User: The target is the GrdX protein from Oceanospirillales.

Target sequence: MNRNILIITNNPMVEAKLAAYNQQFCDNYEQVLLTVRDKIHGGAKLVTHPLSGSVKPGETPYRSVAIDDIEDDLDMQSLSMIESAIDRLYTMTRHGCRQYSQTVMDDFQLIDYNLLLTGLESVMSSKSCKA

Starting minibinder sequence: HRKRKAYIITATPEWYEELYKLTYELLKEAGFSEEEAKKLAKELIEKAKKEMEEYGLFSVFEIKGGRIIAIFSAIFFNPYEGFKIKFNIIVIVN

Predicted starting complex, target first:
């Protein structure tokens, strides 16, 4: 099956540097996860983990998730993973979020971008430039 | 106009001693002194051990000189192969 990769992100660096991919840009971290959940209910499947590595919700303002944007049967594994990620977001942010200088915010953009690339590696024979 | 240099390793170390070594060497490559690199790498690995015990994965970082020094466990779901674990070690300096 050919992949129909859609990147759902609030990260301006991902938006700019991965423009060759179809993307859906969101206003914030929460909207990224909720949009992914909606896609999974519509039959899409996760390609990267919705916590995309280990950077905890509330410690970074940025999140990027790649999905296979198909209309297949509901994938229970994807649903379980996204529901767990949303629950963790609300648990870890109930007491507020850490604030950072713009320099550190930009660094978190680079971190999120690199984690997304690492996650895409195994699916696309490594890199988007191979597509 | 930000002035930065990013040093990044993606790796699959088997245990914390290997992760420490990779972190230490990357910090030295990024220009930290031997003593600073040892201290920061040790602190980052100690944080990672605690977070792994608490969460089953970790994201640890320090902000030094207004930039991020970080180790992330990265858990990837490949629908054909299941979960994979890799680590990104990222040092960003001026």
């Amino acid at each position: 099956m050919n992949r129909n990769i859609l990147i759902i992100t609030n990260n301006p660096m991902v938006e700019a540097k991965l423009a060759a991919y179809n993307q859906q840009f969101c206003d914030n971290y929460e909207q990224v996860l909720l949009t992914v959940r909606d896609k999974i209910h519509g039959g899409a499947k996760l390609v990267t983990h919705p916590l995309s590595g280990s950077v905890k919700p509330g410690e970074t303002p940025y999140r990027s998730v790649a999905i296979d944007d198909i209309e297949d049967d509901l994938d229970m594994q994807s649903l379980s993973m996204i529901e767990s990620a949303i629950d963790r977001l609300y648990t870890m942010t109930r007491h507020g979020c850490r604030q950072y200088s713009q320099t550190v915010m930009d660094d978190f953009q680079l971190i999120d971008y690199n984690l997304l690339l690492t996650g895409l590696e195994s699916v696309m024979s490594s890199k988007s430039c191979k597509a | 106009h930000r002035k930065r240099k990013a040093y990044i390793i993606t790796a699959t170390p088997e245990w914390y001693e290997e992760l420490y070594k990779l972190t230490y060497e990357l910090l030295k490559e990024a220009g930290f002194s031997e003593e600073e690199a040892k201290k920061l790498a040790k602190e980052l690995i100690e944080k990672a051990k605690k977070e792994m015990e608490e969460y089953g994965l970790f994201s640890v970082f320090e902000i030094k000189g207004g930039r991020i020094i970080a180790i992330f466990s990265a858990i990837f779901f490949n629908p054909y192969e299941g979960f994979k674990i890799k680590f990104n070690i990222i040092v960003i300096v001026n």

Expert: Every structure and binding outcome discussed here is computed rather than measured.

User: In the first trial, which way, if any, would K28R with A74S move binding?

Expert: Downward, in the prediction. Binder Lys28, in the first helix, has no stable target contact, and Ala74, in the third strand, only grazes target Gly53 and Leu115. The variant cannot be placed reliably on the target, and those sparse contacts don't explain why. The starting design stays.

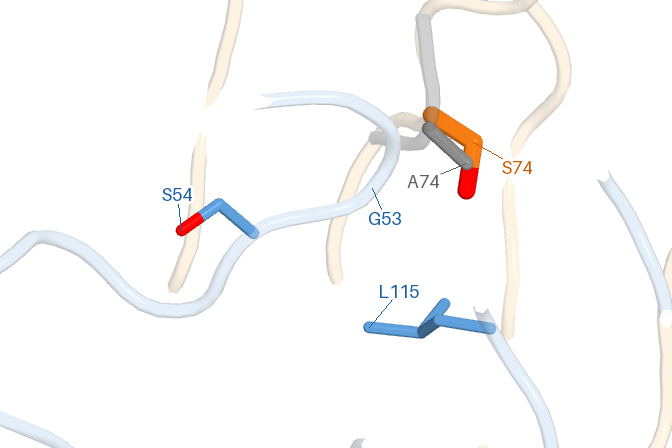
A74S near target Gly53, Ser54 and Leu115, with the old side chain gray, the new one orange and target residues blue. In every panel, a dashed line is a polar contact in that particular model; the text goes by what most predictions agree on, which may be fewer bonds.

User: Does A74S hurt binding when paired with E29K?

Expert: No, predicted binding is essentially unchanged. Binder position 29 makes no lasting contact as glutamate or lysine, and Ser74 merely brushes target Ser52, Gly53 and Leu115. Serine seems tolerable here, but neither substitution is kept.

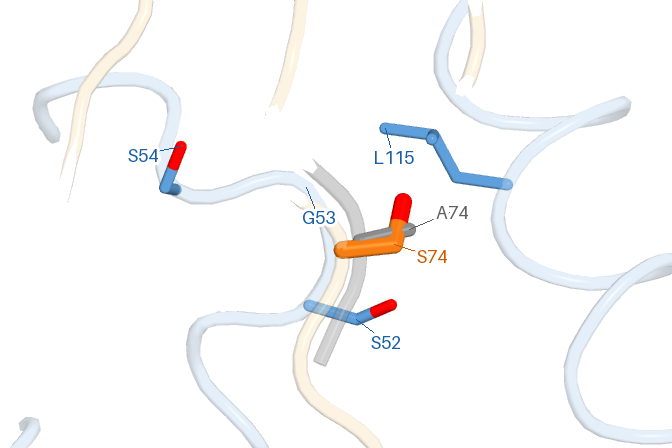
A74S beside target Ser52, Gly53, Ser54 and Leu115.

User: Should I prioritize S59K with R67Q when choosing binders to make?

Expert: No, predicted binding falls sharply. Binder Ser59, in a loop, hydrogen-bonds to the backbone of target Ser54 and Lys56, while binder Arg67 forms a salt bridge with target Asp107. The variant has no dependable binding pose. A long, positive lysine may fit poorly near target Lys56, and glutamine lacks the charge for the salt bridge.

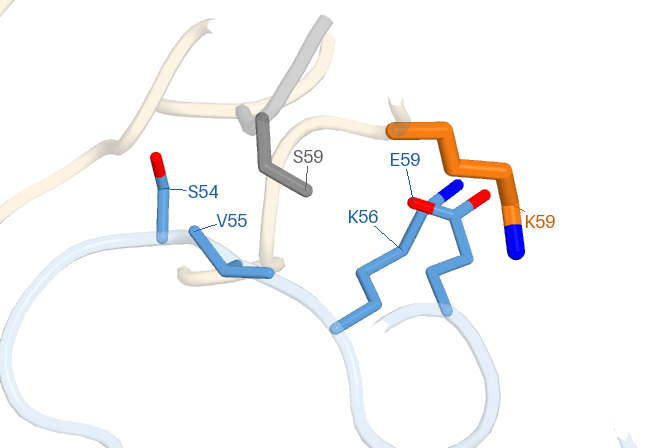
S59K laid onto the earlier design's pose, near target Ser54, Val55, Lys56 and Glu59.

User: Does I68A with N88W help or hurt?

Expert: It hurts, according to the prediction. Binder Ile68, in the third strand, rests against target Val104, Asp107, Phe108 and Ile111. Binder Asn88, in the fourth, touches target Leu115 and hydrogen-bonds to Thr118. The variant's placement is uncertain, but alanine probably leaves a hydrophobic patch uncovered, and tryptophan may be too bulky for asparagine's spot.

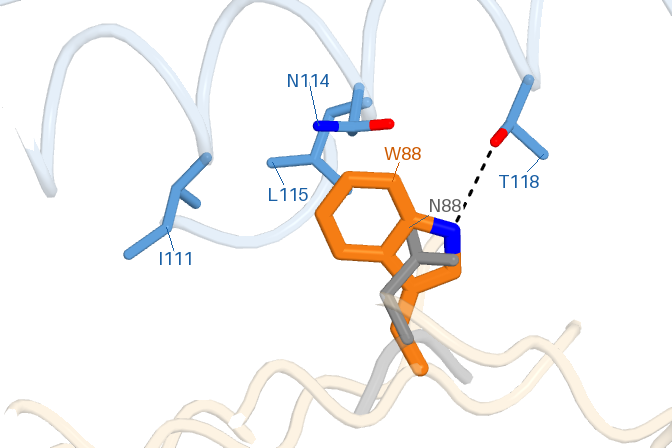
N88W beside target Ile111, Asn114, Leu115 and Thr118.

User: Any binding penalty from E51K with F77Q?

Expert: Yes, a predicted penalty. Binder Glu51, in the second helix, forms a salt bridge with target Lys56, and binder Phe77 leans on target Leu46. No trustworthy pose emerges for the variant. Reversing the charge could turn attraction into repulsion, and polar glutamine is a poorer partner for leucine.

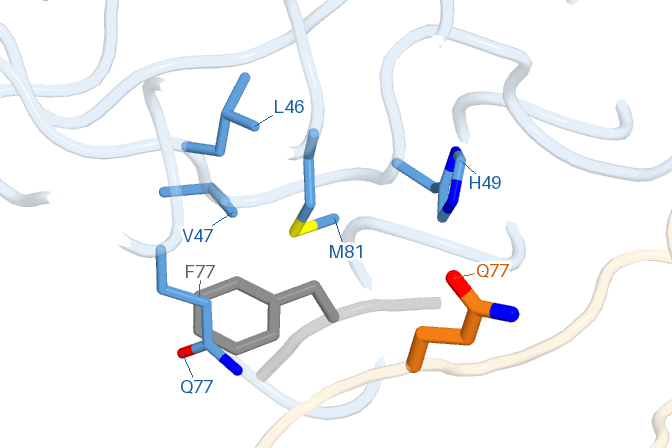
F77Q laid onto the earlier design's pose, near target Leu46, Val47 and His49.

User: Does the S59W and N78R variant gain or lose affinity compared with the best design so far?

Expert: It loses a great deal of predicted affinity. Binder Asn78 hardly reaches target Arg3, though an arginine would bring like charges close. Binder Ser59 nestles against target Ser54 and Val55, where tryptophan, like lysine, may be too large. Both ideas are inferences, since the variant finds no convincing pose.

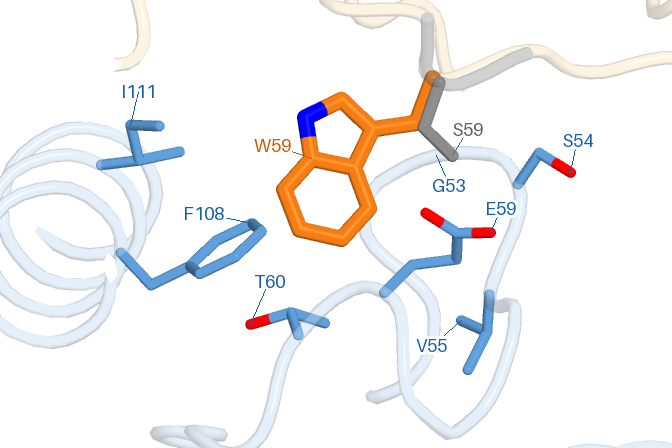
S59W near target Gly53, Ser54, Val55 and Phe108.

User: In what direction would F58L with F77Y move binding?

Expert: Downward, as modelled. Binder Phe58, in a loop, has no consistent target contact, though it could support the fold. Tyrosine at binder position 77 keeps the ring that meets target Leu46 but adds a hydroxyl. As with glutamine, extra polarity may be unwelcome, but the variant's pose is too uncertain to tell.

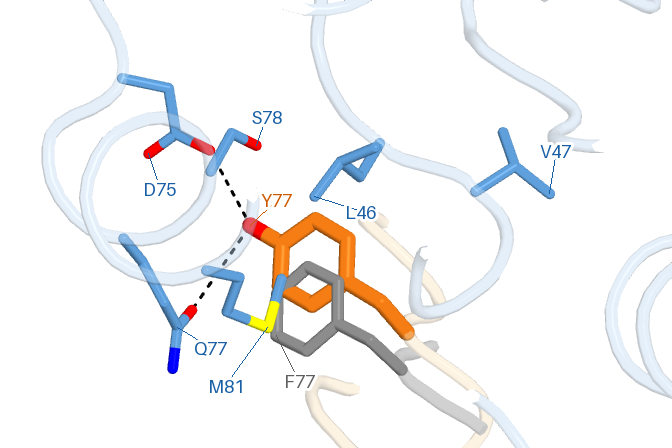
F77Y near target Leu46, Val47, Gln77 and Met81.

User: Does I68R with I90V hurt binding?

Expert: Yes, predicted binding suffers badly, and the complex is no longer reliably modelled. Arginine replaces binder Ile68 on the largely hydrophobic patch around target Val104, Phe108 and Ile111, where burying a charge would be costly. Valine shortens binder Ile90, which also contacts target Ile111. Either could contribute.

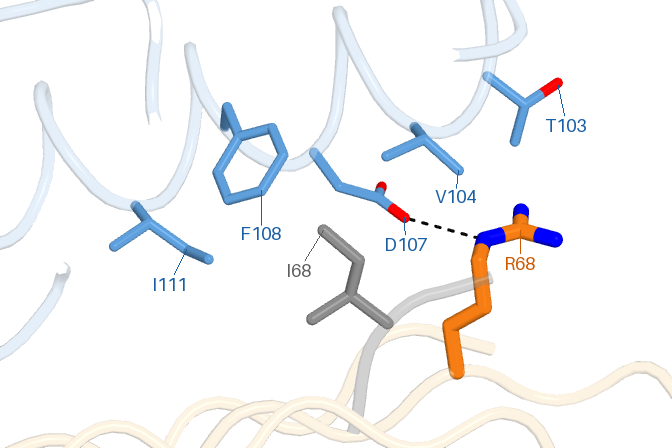
I68R beside target Val104, Asp107, Phe108 and Ile111.

User: Should E51F with K86R be a priority?

Expert: No, computed binding falls. Phenylalanine at binder position 51, like lysine earlier, cannot form the salt bridge to target Lys56. Binder Lys86 lies against target Thr118 and pairs with Glu121, and arginine keeps that charge. The lost acid is the more obvious suspect, though there is no secure pose to check.

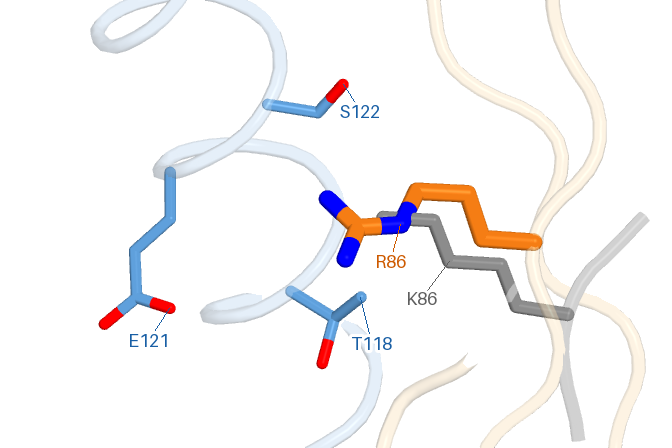
K86R near target Thr118, Glu121 and Ser122.

User: Does F61I with I90L help or hurt?

Expert: It is predicted to hurt. Binder Phe61, in the second strand, sits against target Glu59 and Phe108, and binder Ile90 against target Ile111. Both replacements are hydrophobic, yet the variant's placement becomes doubtful. Shape may matter, since one removes an aromatic ring and the other moves a side-chain branch.

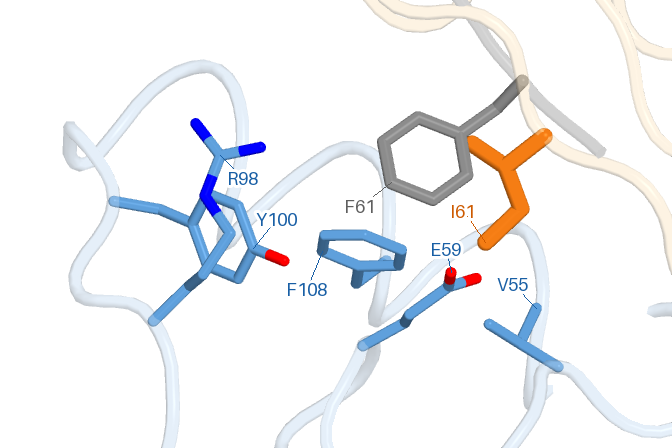
F61I near target Val55, Glu59, Tyr100 and Phe108.

User: Is there a penalty for F76L with I90T?

Expert: Yes, the prediction shows one, with no clear pose for the variant. Binder Phe76 only skims target Gly119, while threonine at binder position 90 puts a hydroxyl by hydrophobic target Ile111. Valine, leucine and threonine all accompany declines there, hinting that isoleucine fits best, though none is tested alone.

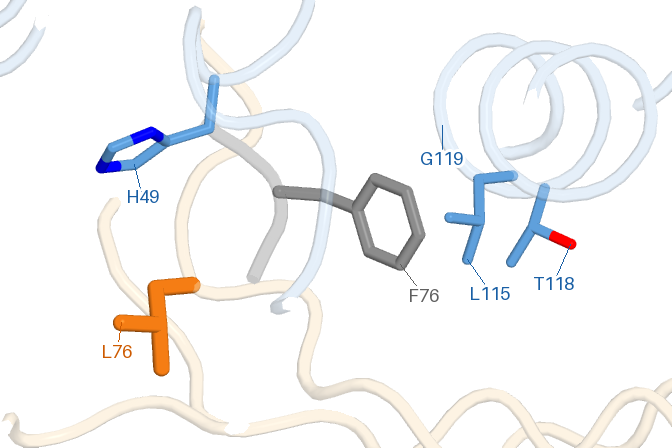
F76L laid onto the earlier design's pose, near target His49, Leu115, Thr118 and Gly119.

User: Does A70G with A74S gain or lose affinity?

Expert: It gains a great deal of predicted affinity. Where binder Ala74 made only glancing contact, Ser74 hydrogen-bonds to the backbone of target Leu115 and presses against Thr118. Binder Phe76 also picks up target Thr48.

Binder position 70, in the same strand, has no persistent contact before or after. Since A74S brought no gain in its earlier pairings, glycine may let the strand settle so that the serine can reach its partner, but A70G is never tested alone. Both substitutions carry forward into the best design so far.

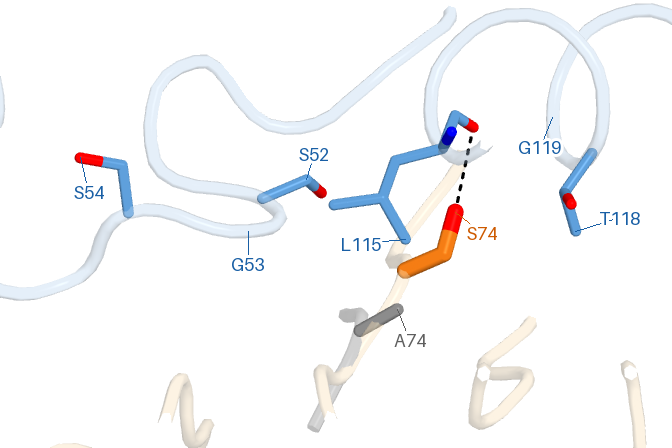
A74S near target Ser52, Gly53, Leu115, Thr118 and Gly119.

User: Which way would I8A with F76W move binding from there?

Expert: Down, by the prediction. Binder Ile8, in the first strand, touches target Asn114, and alanine loses that contact. Binder Phe76 now lies against target Thr48, Gly119, Ser122 and Val123. Tryptophan keeps the others but loses Val123, so a larger ring does not appear to fit better. Neither substitution is kept.

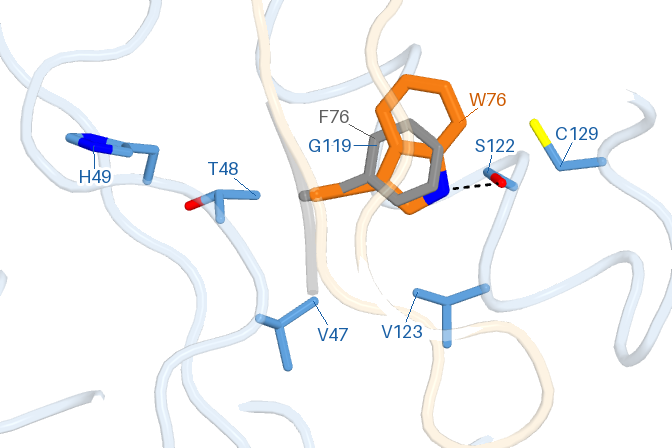
F76W beside target Thr48, Gly119, Ser122 and Val123.

User: Does E29K with S59D hurt binding?

Expert: No, it is predicted to help. In the best design so far, binder Ser59 touches target Gly53 and hydrogen-bonds to the backbone of Val55. Asp59 bonds to the backbone of target Gly53, Ser54 and Val55. A short carboxylate is well suited to accepting hydrogen bonds from a loop's backbone amides, which neither lysine's nor tryptophan's side chain can do. Binder Ser73 also gains a backbone hydrogen bond to target Ser52, and binder Tyr80 meets target Lys130.

Binder Lys29 still has no stable contact, so aspartate is the likelier cause, though it is not isolated. Both substitutions are kept, making this the best design so far.

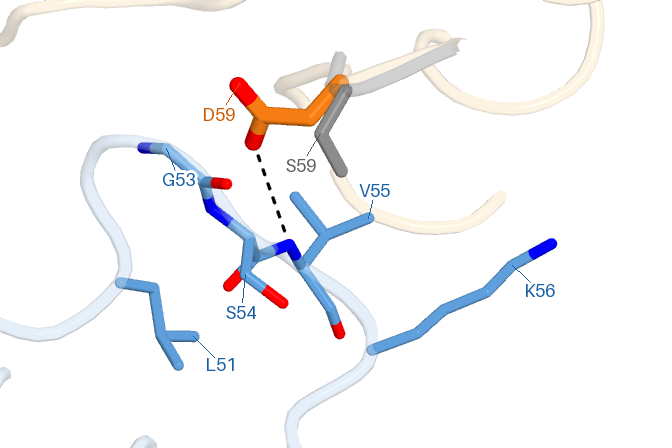
S59D beside target Gly53, Ser54, Val55 and Lys56.

User: Should I prioritize S74H with F76V?

Expert: No, expected binding falls. Binder His74 still touches target Leu115 and Thr118 but loses serine's hydrogen bonds to the backbone of Leu115 and Gly119. Binder Val76 retains only target Ser122. Nearby, the backbone hydrogen bond between binder Ile75 and target His49 disappears, suggesting that the strand sits less snugly.

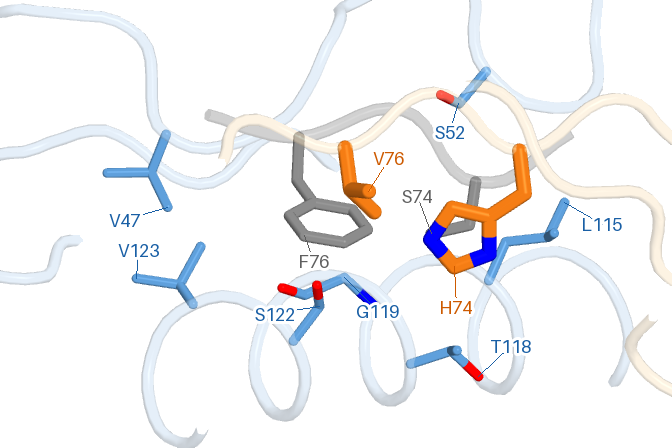
S74H and F76V near target Leu115, Thr118, Gly119, Ser122 and Val123.

User: Does F72Y with F76M help or hurt?

Expert: It hurts predicted binding severely. Binder Tyr72 keeps phenylalanine's contacts with target Gly53, Ile111 and Leu115, though its hydroxyl may be awkward in such nonpolar surroundings. Binder Met76 gives up the ring's partners and touches only target Thr118. Binder Ser74 also loses its hydrogen bond to target Leu115, so the disturbance seems to spread along the strand.

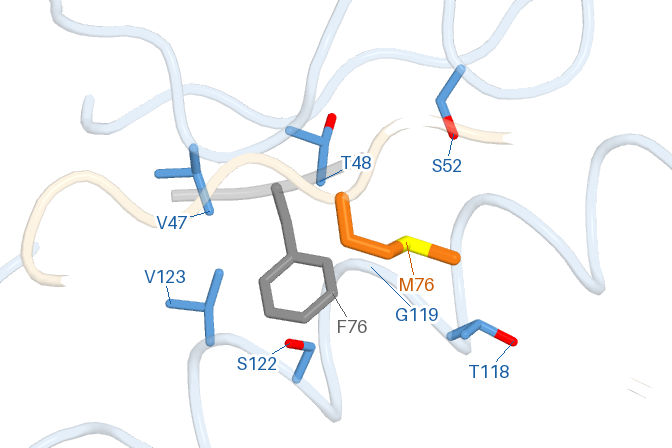
F76M near target Thr48, Thr118, Gly119, Ser122 and Val123.

User: Any binding penalty from T10A with Y80R?

Expert: None is predicted, and no bonus either. Binder position 10 only grazes target Thr118 as threonine or alanine. In a binder loop, Arg80 loses tyrosine's contact with target Lys130, which suggests that this contact is dispensable. Neither substitution is kept.

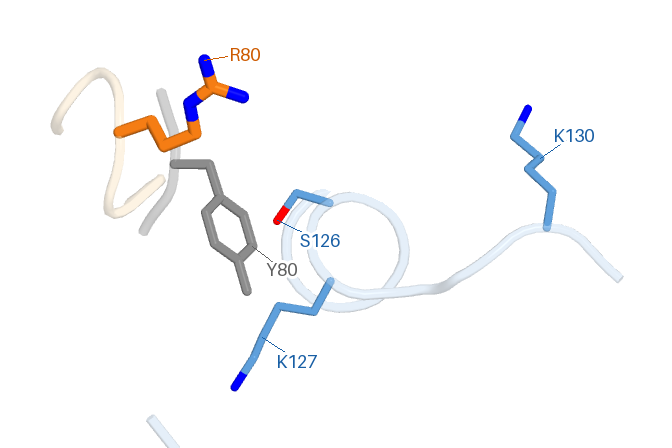
Y80R near target Ser126, Lys127 and Lys130.

User: Which design is best overall, and what does this target want from a binder?

Expert: The best carries E29K, S59D, A70G and A74S. Its predicted binding is far better than the starting design's, and its interface is modelled with confidence.

Final sequence: HRKRKAYIITATPEWYEELYKLTYELLKKAGFSEEEAKKLAKELIEKAKKEMEEYGLFDVFEIKGGRIIGIFSSIFFNPYEGFKIKFNIIVIVN

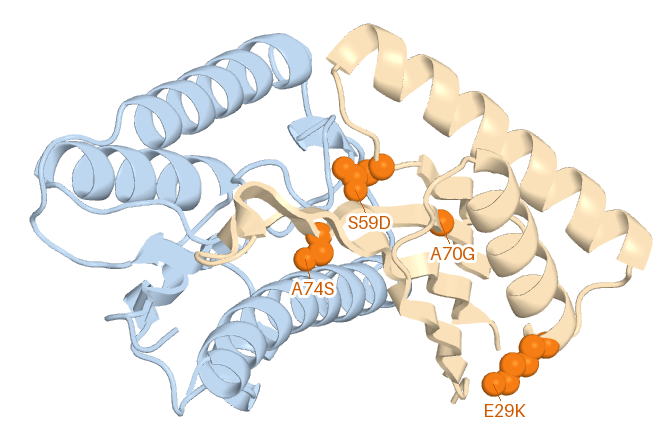
The whole final complex, with the target pale blue, the binder pale orange and side chains that differ from the start as orange spheres.

The predictions favor a binder whose third strand forms backbone hydrogen bonds with target Val47, His49 and Gly53 while its side chains meet the target helix around Ile111 and Leu115. Substitutions come in pairs, so preferences at individual positions remain inferences.

Small polar side chains are favored where the target's backbone is within reach: binder Asp59 for target Gly53 to Val55, and binder Ser74, together with Gly70, for target Leu115 and Gly119. Hydrophobic shape appears to matter at binder Phe61, Ile68, Phe72, Phe77 and Ile90, and at Phe76, where every replacement accompanies a predicted decline. Around these, the models retain binder Glu51 opposite target Lys56, binder Arg4 opposite target Asp107, and binder Asn88 bonded to target Thr118.

Binder positions 10, 29 and 80 look tolerant. The predictions argue against bulky side chains at binder positions 59, 74 and 88, removing the acid at 51, shrinking or charging 68, and adding polarity at 72, 77 or 90.